# A minibinder for a Streptomyces ANTAR domain-containing protein

Our target is an ANTAR domain-containing protein from Streptomyces.

Here is the target sequence: MSTDANTSATSMSATSTSAPAAGENEAVAELQGEVEQLRQAVWAHATVDQAIGVIVALGRLSPEAAWDVIRNASMHTNTKLRDVAQQIITFATTGDVPKEFRREIKRQMQREQESAARTTAEQ

And here is the starting binder: SSSLSDEEMRERSYANGEEILKANGVDPEKYKDEPRDVVERFEGFPPRRYAPMLLGFFLVLAVRAKQ

The structures we discuss are computed, and every effect on binding is a prediction drawn from them, not a measurement.

## The binder's second and third helices

We begin with R41->Q in the binder's second helix, where the arginine only grazes target V56 and P63. Introduced into the starting binder, which is our working design, the mutation produces no net change in predicted binding. The glutamine rests against target S62 and P63. Elsewhere, binder V63 picks up target T93 while binder R64 lets go of target L58, so perhaps gains and losses cancel. We keep R41.

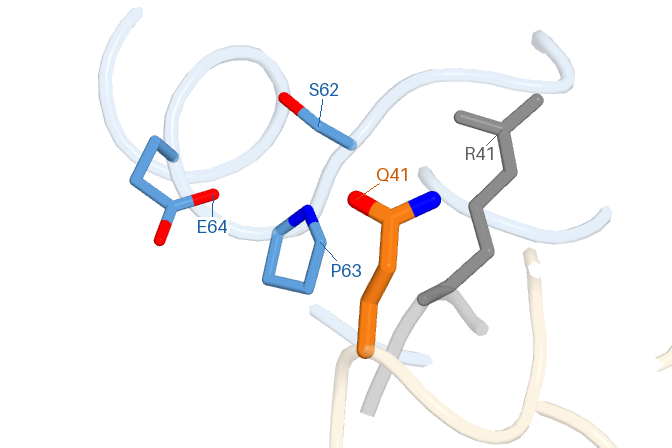
Here is R41->Q near target S62, P63 and E64, with the old binder laid onto the new pose, the old side chain gray, the new one orange and target residues blue. The close-ups each come from a single predicted structure, whose polar contacts are dashed; the text follows the consensus of the predictions, so the two can differ.

Trial 2 moves to the third helix with L55->N and G56->A. The leucine lies against target Q50, and the glycine just brushes target Q50, G53 and V54. If these mutations were made, binding would probably be compromised. The modelled binder shifts, with N55 meeting target W43 and A56 meeting target Q50. Either a more polar position 55 or the added methyl group could be responsible, and we take neither forward.

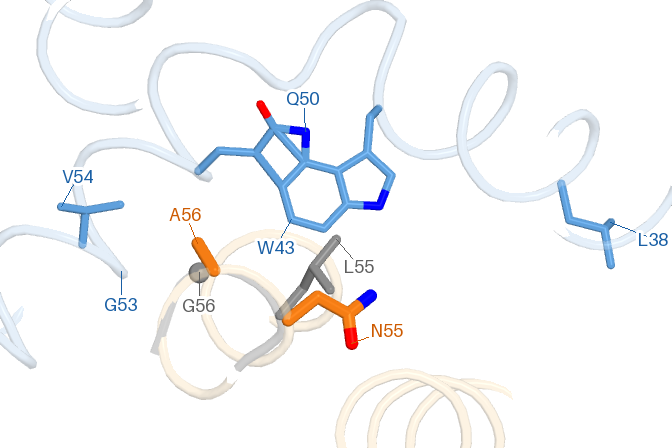
We see L55->N and G56->A with target W43, Q50, G53 and V54.

Trial 3 pairs N16->V, at a first-helix position with no steady target contact, with F57->K, whose original ring covers target V56 and A57. Given these mutations, the variant is expected to fall far short of the working design in binding. It can no longer be placed reliably on the target, possibly because burying a charge against that nonpolar patch is costly.

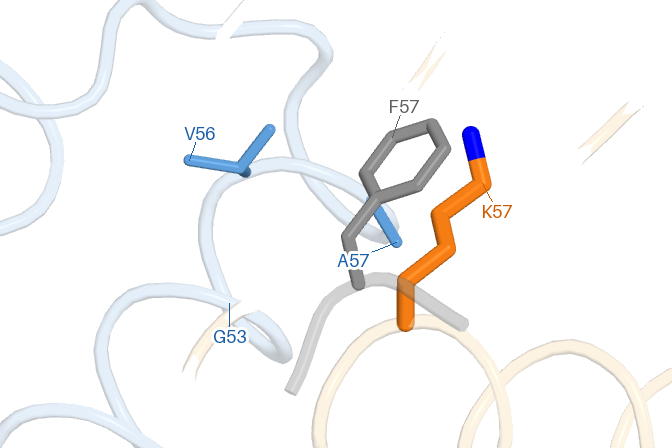
F57->K appears beside target G53, V56 and A57.

Trial 4 combines E34->L, L59->M and R64->T. Binder E34 has no steady partner on the target, L59 skims target T93, and R64 leans on target L58 while hydrogen bonding to the backbone of target A57. Together, the mutations produce essentially no change in predicted binding. M59 settles against target T93, whereas T64 loses touch with the target. The hydrogen bond may be dispensable, or the methionine may compensate. The working design stands.

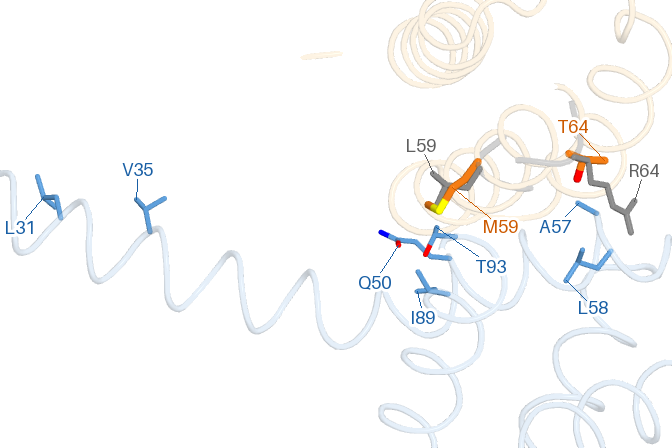
L59->M and R64->T are drawn with target residues including A57, L58 and T93.

## Around target D49 and G53

In trial 5 we have F45->E, R49->P and M53->A. Binder F45, in a loop, touches target P63. Binder R49 forms a salt bridge with target D49, and M53 lies against target D49 and I52. With all three replaced, binding would probably be severely compromised. No dependable complex emerges. Lost charge pairing, lost nonpolar surface and proline's constraint on the backbone could each contribute.

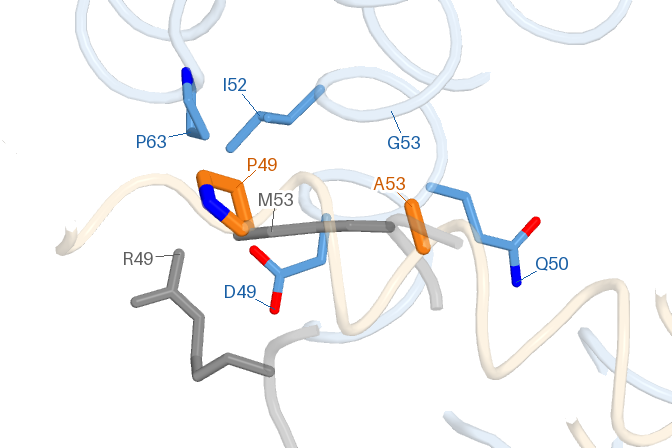
R49->P and M53->A are laid onto the earlier pose, near target D49, Q50 and I52.

Trial 6 brings F45->N, R49->W and L59->I, where the original residues respectively contact target P63, pair with target D49 and lightly touch target T93. This variant is expected to bind far less well than the working design, and its position on the target is uncertain. Tryptophan offers plenty of surface but cannot form a salt bridge, which may be part of the problem.

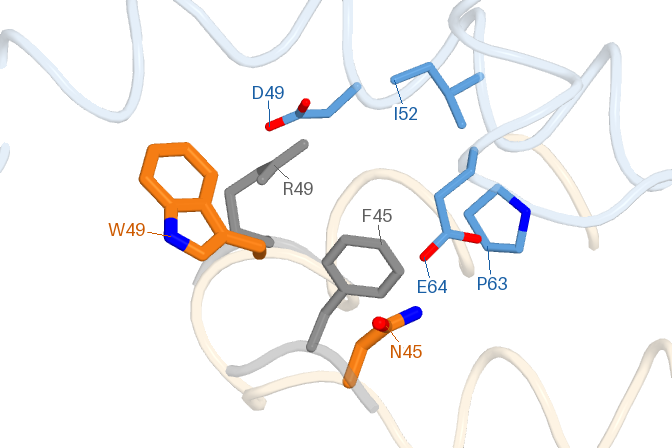
R49->W and F45->N appear with target D49, I52, P63 and E64.

Trial 7 joins P52->F with G56->A. The proline sits against target A46 and D49, while the glycine passes close to target Q50, G53 and V54. Introduced into the working design, the pair produces a large predicted loss in binding, with no trustworthy arrangement to inspect. Both mutations add bulk, so crowding is plausible, though this trial alone cannot tell us where.

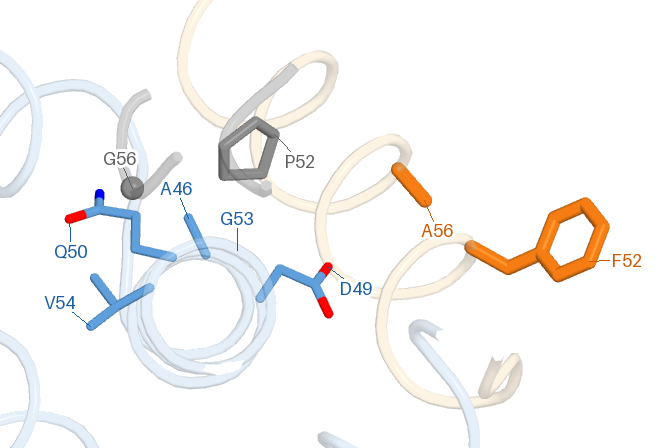
P52->F and G56->A are overlaid on the earlier pose, with target A46, D49, Q50, G53 and V54.

Trial 8 makes E34->D, which shortens a side chain lacking steady target contact, and G56->S, at the glycine facing target Q50, G53 and V54. If these were made, binding would probably suffer greatly. The binder finds no convincing seat. Serine, like alanine, is larger than glycine, so we might suspect that the helices approach too closely here to welcome a side chain.

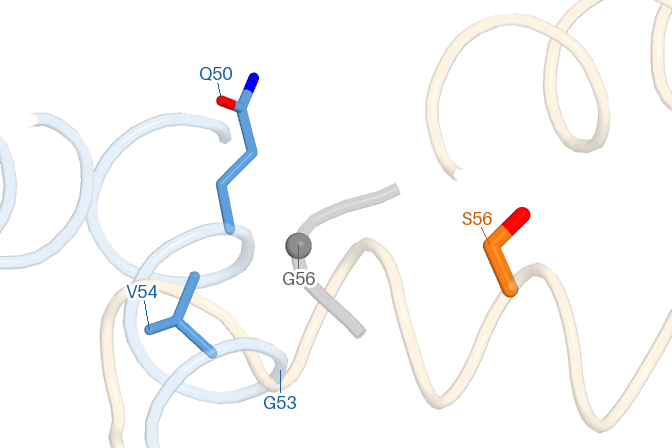
G56->S is placed on the earlier pose, opposite target Q50, G53 and V54.

Trial 9 contains D37->S, R49->K and F57->N. Binder D37 makes no steady contact, R49 pairs with target D49, and F57 covers target V56 and A57. Given these mutations, we expect binding far below that of the working design. The complex is too uncertain to read. Asparagine seems a poor match for the nonpolar patch, but we cannot separate its effect from the others.

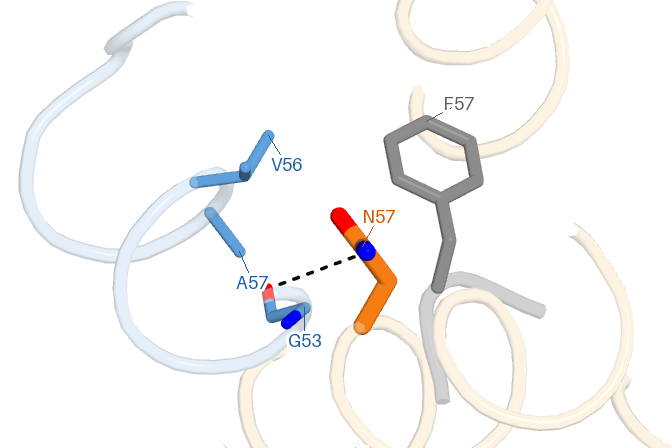
F57->N is shown with target G53, V56 and A57.

Trial 10 takes R49->K alone, at the salt bridge to target D49. This single mutation produces a large loss in predicted binding, and again no reliable placement. Lysine keeps the positive charge, so charge alone appears insufficient. Arginine's longer reach and flat guanidinium group, which can donate paired hydrogen bonds to a carboxylate, probably matter. Our working design is still the starting sequence.

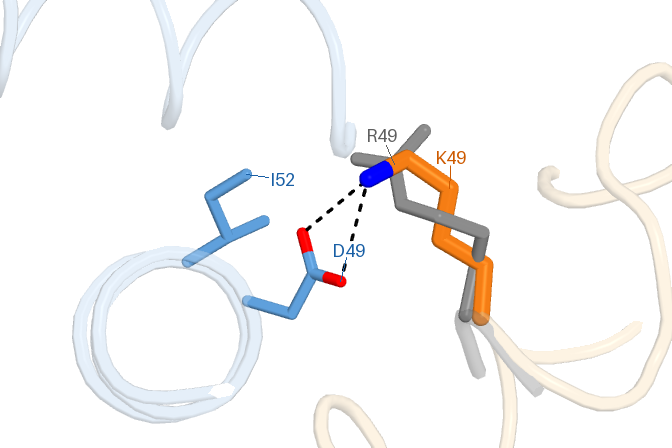
R49->K sits beside target D49 and I52.

Trial 11 combines N16->E, Y31->V and P52->F. Of the original residues, only the proline steadily touches the target, at A46 and D49. If these mutations were made, binding would probably be greatly improved. F52 keeps those partners and adds target Q50, while E16 and V31 make no steady contact. The ring may cover the target helix more fully, although the other mutations could share the credit. This also casts suspicion on G56->A in trial 7. We carry all three mutations forward.

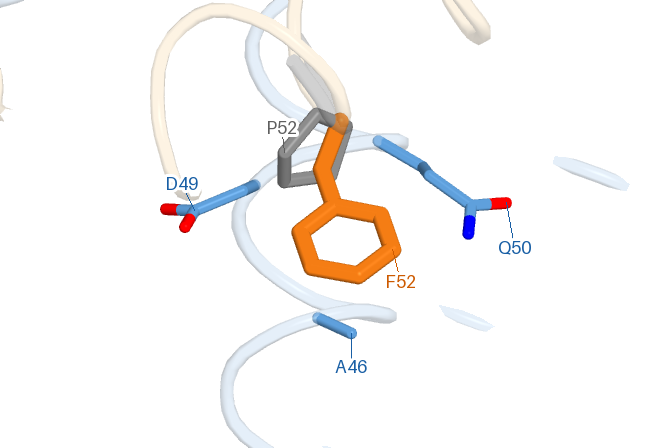
P52->F is shown against target A46, D49 and Q50.

## The target surface from V54 to P63

Trial 12 applies F42->L, F45->I and G56->A to the new working design. Binder F42 contacts target V56 and P63, F45 shares that proline, and G56 brushes target Q50, G53 and V54. The variant is expected to fall far short in binding, and no credible docking remains. Losing the aromatic rings around target P63 may hurt, but so may enlarging the glycine.

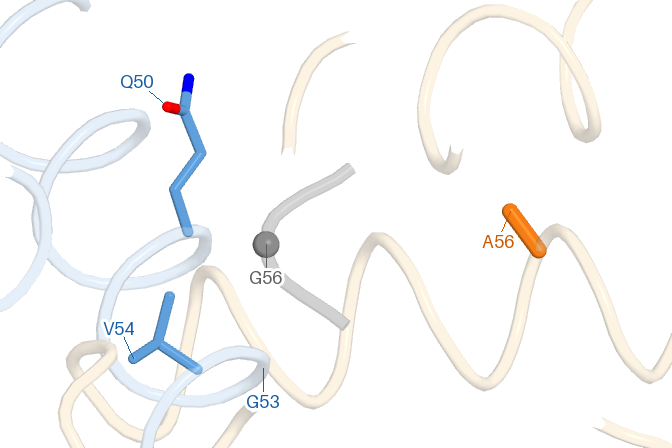
G56->A is superimposed on the earlier pose, near target Q50, G53 and V54.

Trial 13 makes F57->H, V60->F and R64->F. In the working design, F57 touches target G53 and A57, V60 nestles among target V54, A57 and L58, and R64 hydrogen bonds to the backbone of target A57. The mutations produce a steep drop in predicted binding. Yet H57 adds target V56 and F60 adds target A92, which F64 merely grazes, having lost the hydrogen bond. Touching more residues need not mean fitting better, and the ring at 60 may be too bulky.

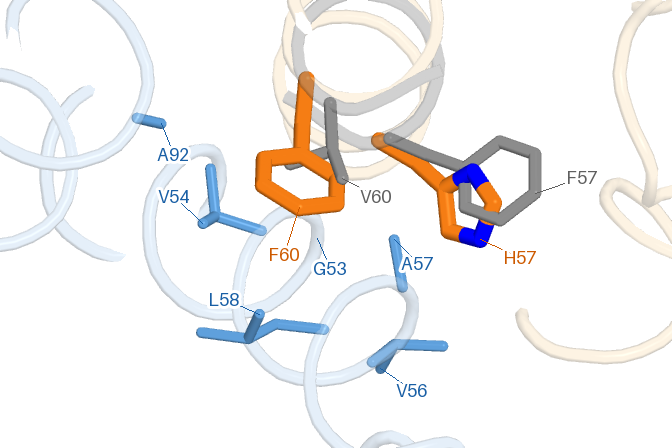
V60->F and F57->H appear among target V54, V56, A57, L58 and A92.

Trial 14 is R41->K, at an arginine that now rests on target P63. If this swap were made, binding would probably be badly compromised. The binder's placement becomes unreliable. Remember that glutamine is tolerated here in the starting sequence, so we cannot simply call arginine essential. The contacts do not explain the difference, and we keep R41.

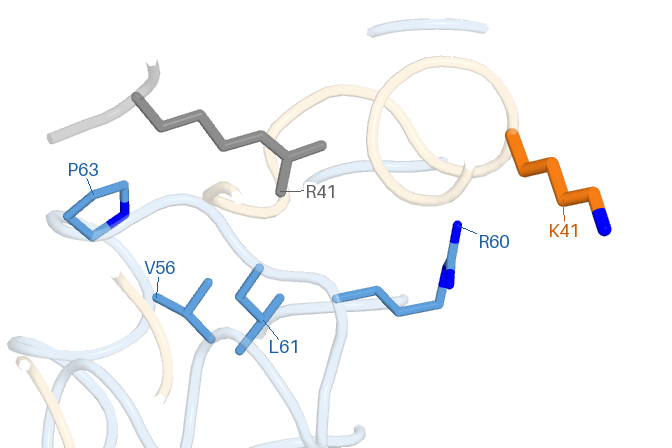
R41->K is laid onto the earlier pose, with target V56, R60, L61 and P63.

## Along the binder's second helix

Trial 15 pairs P35->A with E43->K, and neither original residue has steady contact with the target. Given these mutations, the variant is expected to surpass the working design in binding. The new residues make no steady contact either, so any explanation is indirect. Alanine might stabilize the helix, or the charge reversal might improve the electrostatics. Both join the working design.

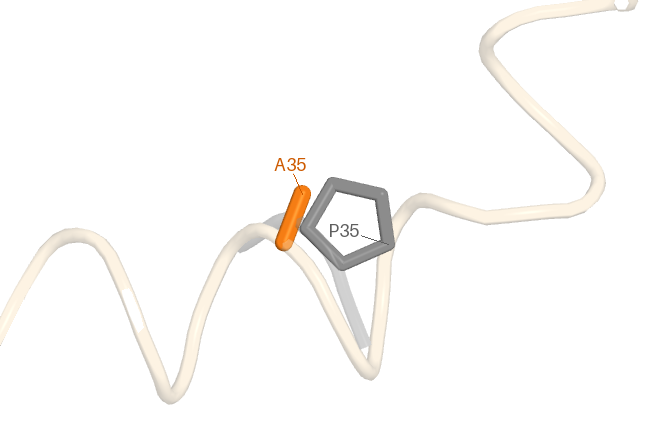
P35->A is shown with no target residue close enough to draw.

Trial 16 is V38->A, trimming a side chain that presses on target V56. Introduced into the working design, it produces a gain in predicted binding. A38 has no steady contact with the target, but binder R41 gains a hydrogen bond to the backbone of target L61. The smaller residue may give that arginine, about a helical turn away, room to settle. We keep A38.

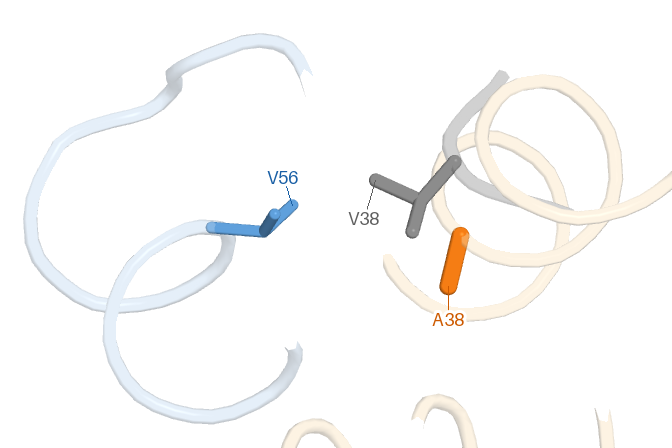
V38->A is drawn next to target V56.

## The binder's loop and its flanking helices

Trial 17 combines F45->K, F57->L and V60->A. Binder F45 touches target P63, F57 covers target V56 and A57, and V60 meets target V54, A57 and L58. With these mutations, binding would probably be weakened. K45 forms a salt bridge with target E64, L57 contacts target G53 and A57, and A60 retains only target V54. The new charge pair apparently fails to repay the lost nonpolar packing, so we leave these behind.

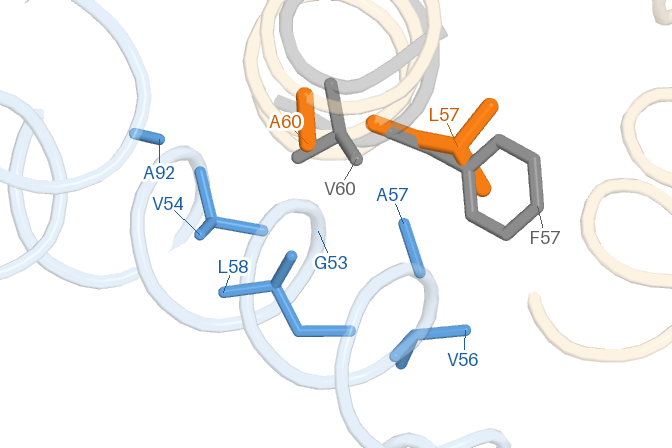
F57->L and V60->A appear with target G53, V54, V56, A57 and L58.

Trial 18 brings R41->N, G56->P and R64->L. The arginines hydrogen bond to the target backbone at L61 and A57 respectively, R41 also touches target P63, and the glycine skims target Q50, G53 and V54. We expect this variant to bind far less well than the working design. It yields no believable complex. Proline could distort the helix or crowd the target, and removing the arginines may add to the damage.

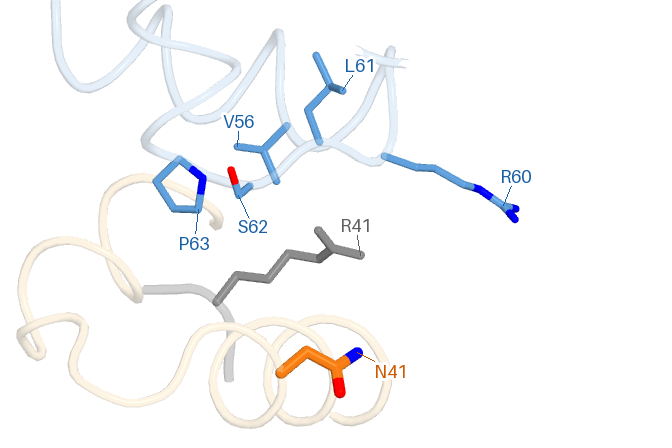
R41->N is overlaid on the earlier pose, near target R60, L61, S62 and P63.

Trial 19 is F52->Y, adding a hydroxyl to the ring that lies over target A46, D49 and Q50. The mutation produces no appreciable change in predicted binding. Tyrosine keeps the same partners, suggesting that the ring does the work and the hydroxyl adds little. We stay with F52.

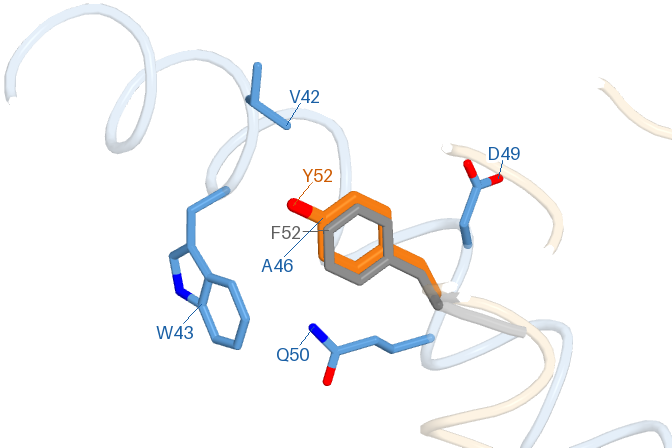
F52->Y is shown with target V42, W43, A46, D49 and Q50.

## The interface as a whole

Our best design is the one from trial 16, predicted to bind far better than the start. It carries N16->E, Y31->V, P35->A, V38->A, E43->K and P52->F.

Here is its sequence: SSSLSDEEMRERSYAEGEEILKANGVDPEKVKDEARDAVERFKGFPPRRYAFMLLGFFLVLAVRAKQ

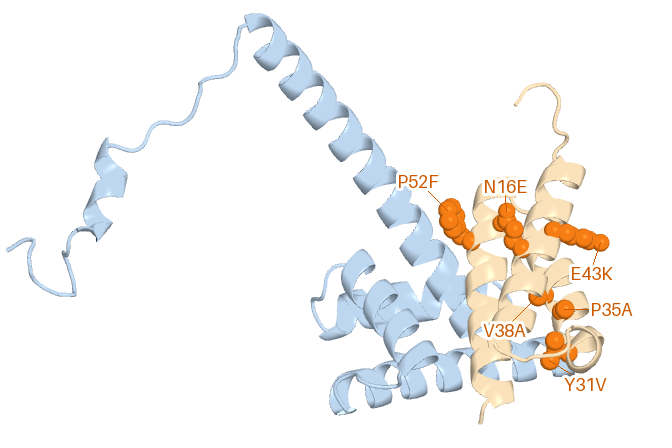
The whole final complex has the target in pale blue, the binder in pale orange and the side chains that differ from the start as orange spheres.

So what does this target want? Along the binder's third helix, the predictions favor arginine at 49 to pair with target D49, with M53 and L55 packing nearby. At 52, phenylalanine and tyrosine serve about equally over target A46, D49 and Q50. Glycine is favored at 56, and F57 and V60 supply nonpolar cover for the target between V54 and L58, though our evidence for these three comes from combined mutations. Binder R64 adds a hydrogen bond to the target backbone, but appears replaceable in at least one combination.

Around target P63, the predictions favor keeping the binder's aromatic F42 and F45, together with R41 and a small alanine at 38. Positions without direct contact deserve attention too, as the pair at 35 and 43 suggests. What the predictions tell us to avoid is treating lysine as a stand-in for arginine at binder positions 41 and 49, adding a side chain at 56, and trading well-fitted nonpolar residues for polar, undersized or oversized ones.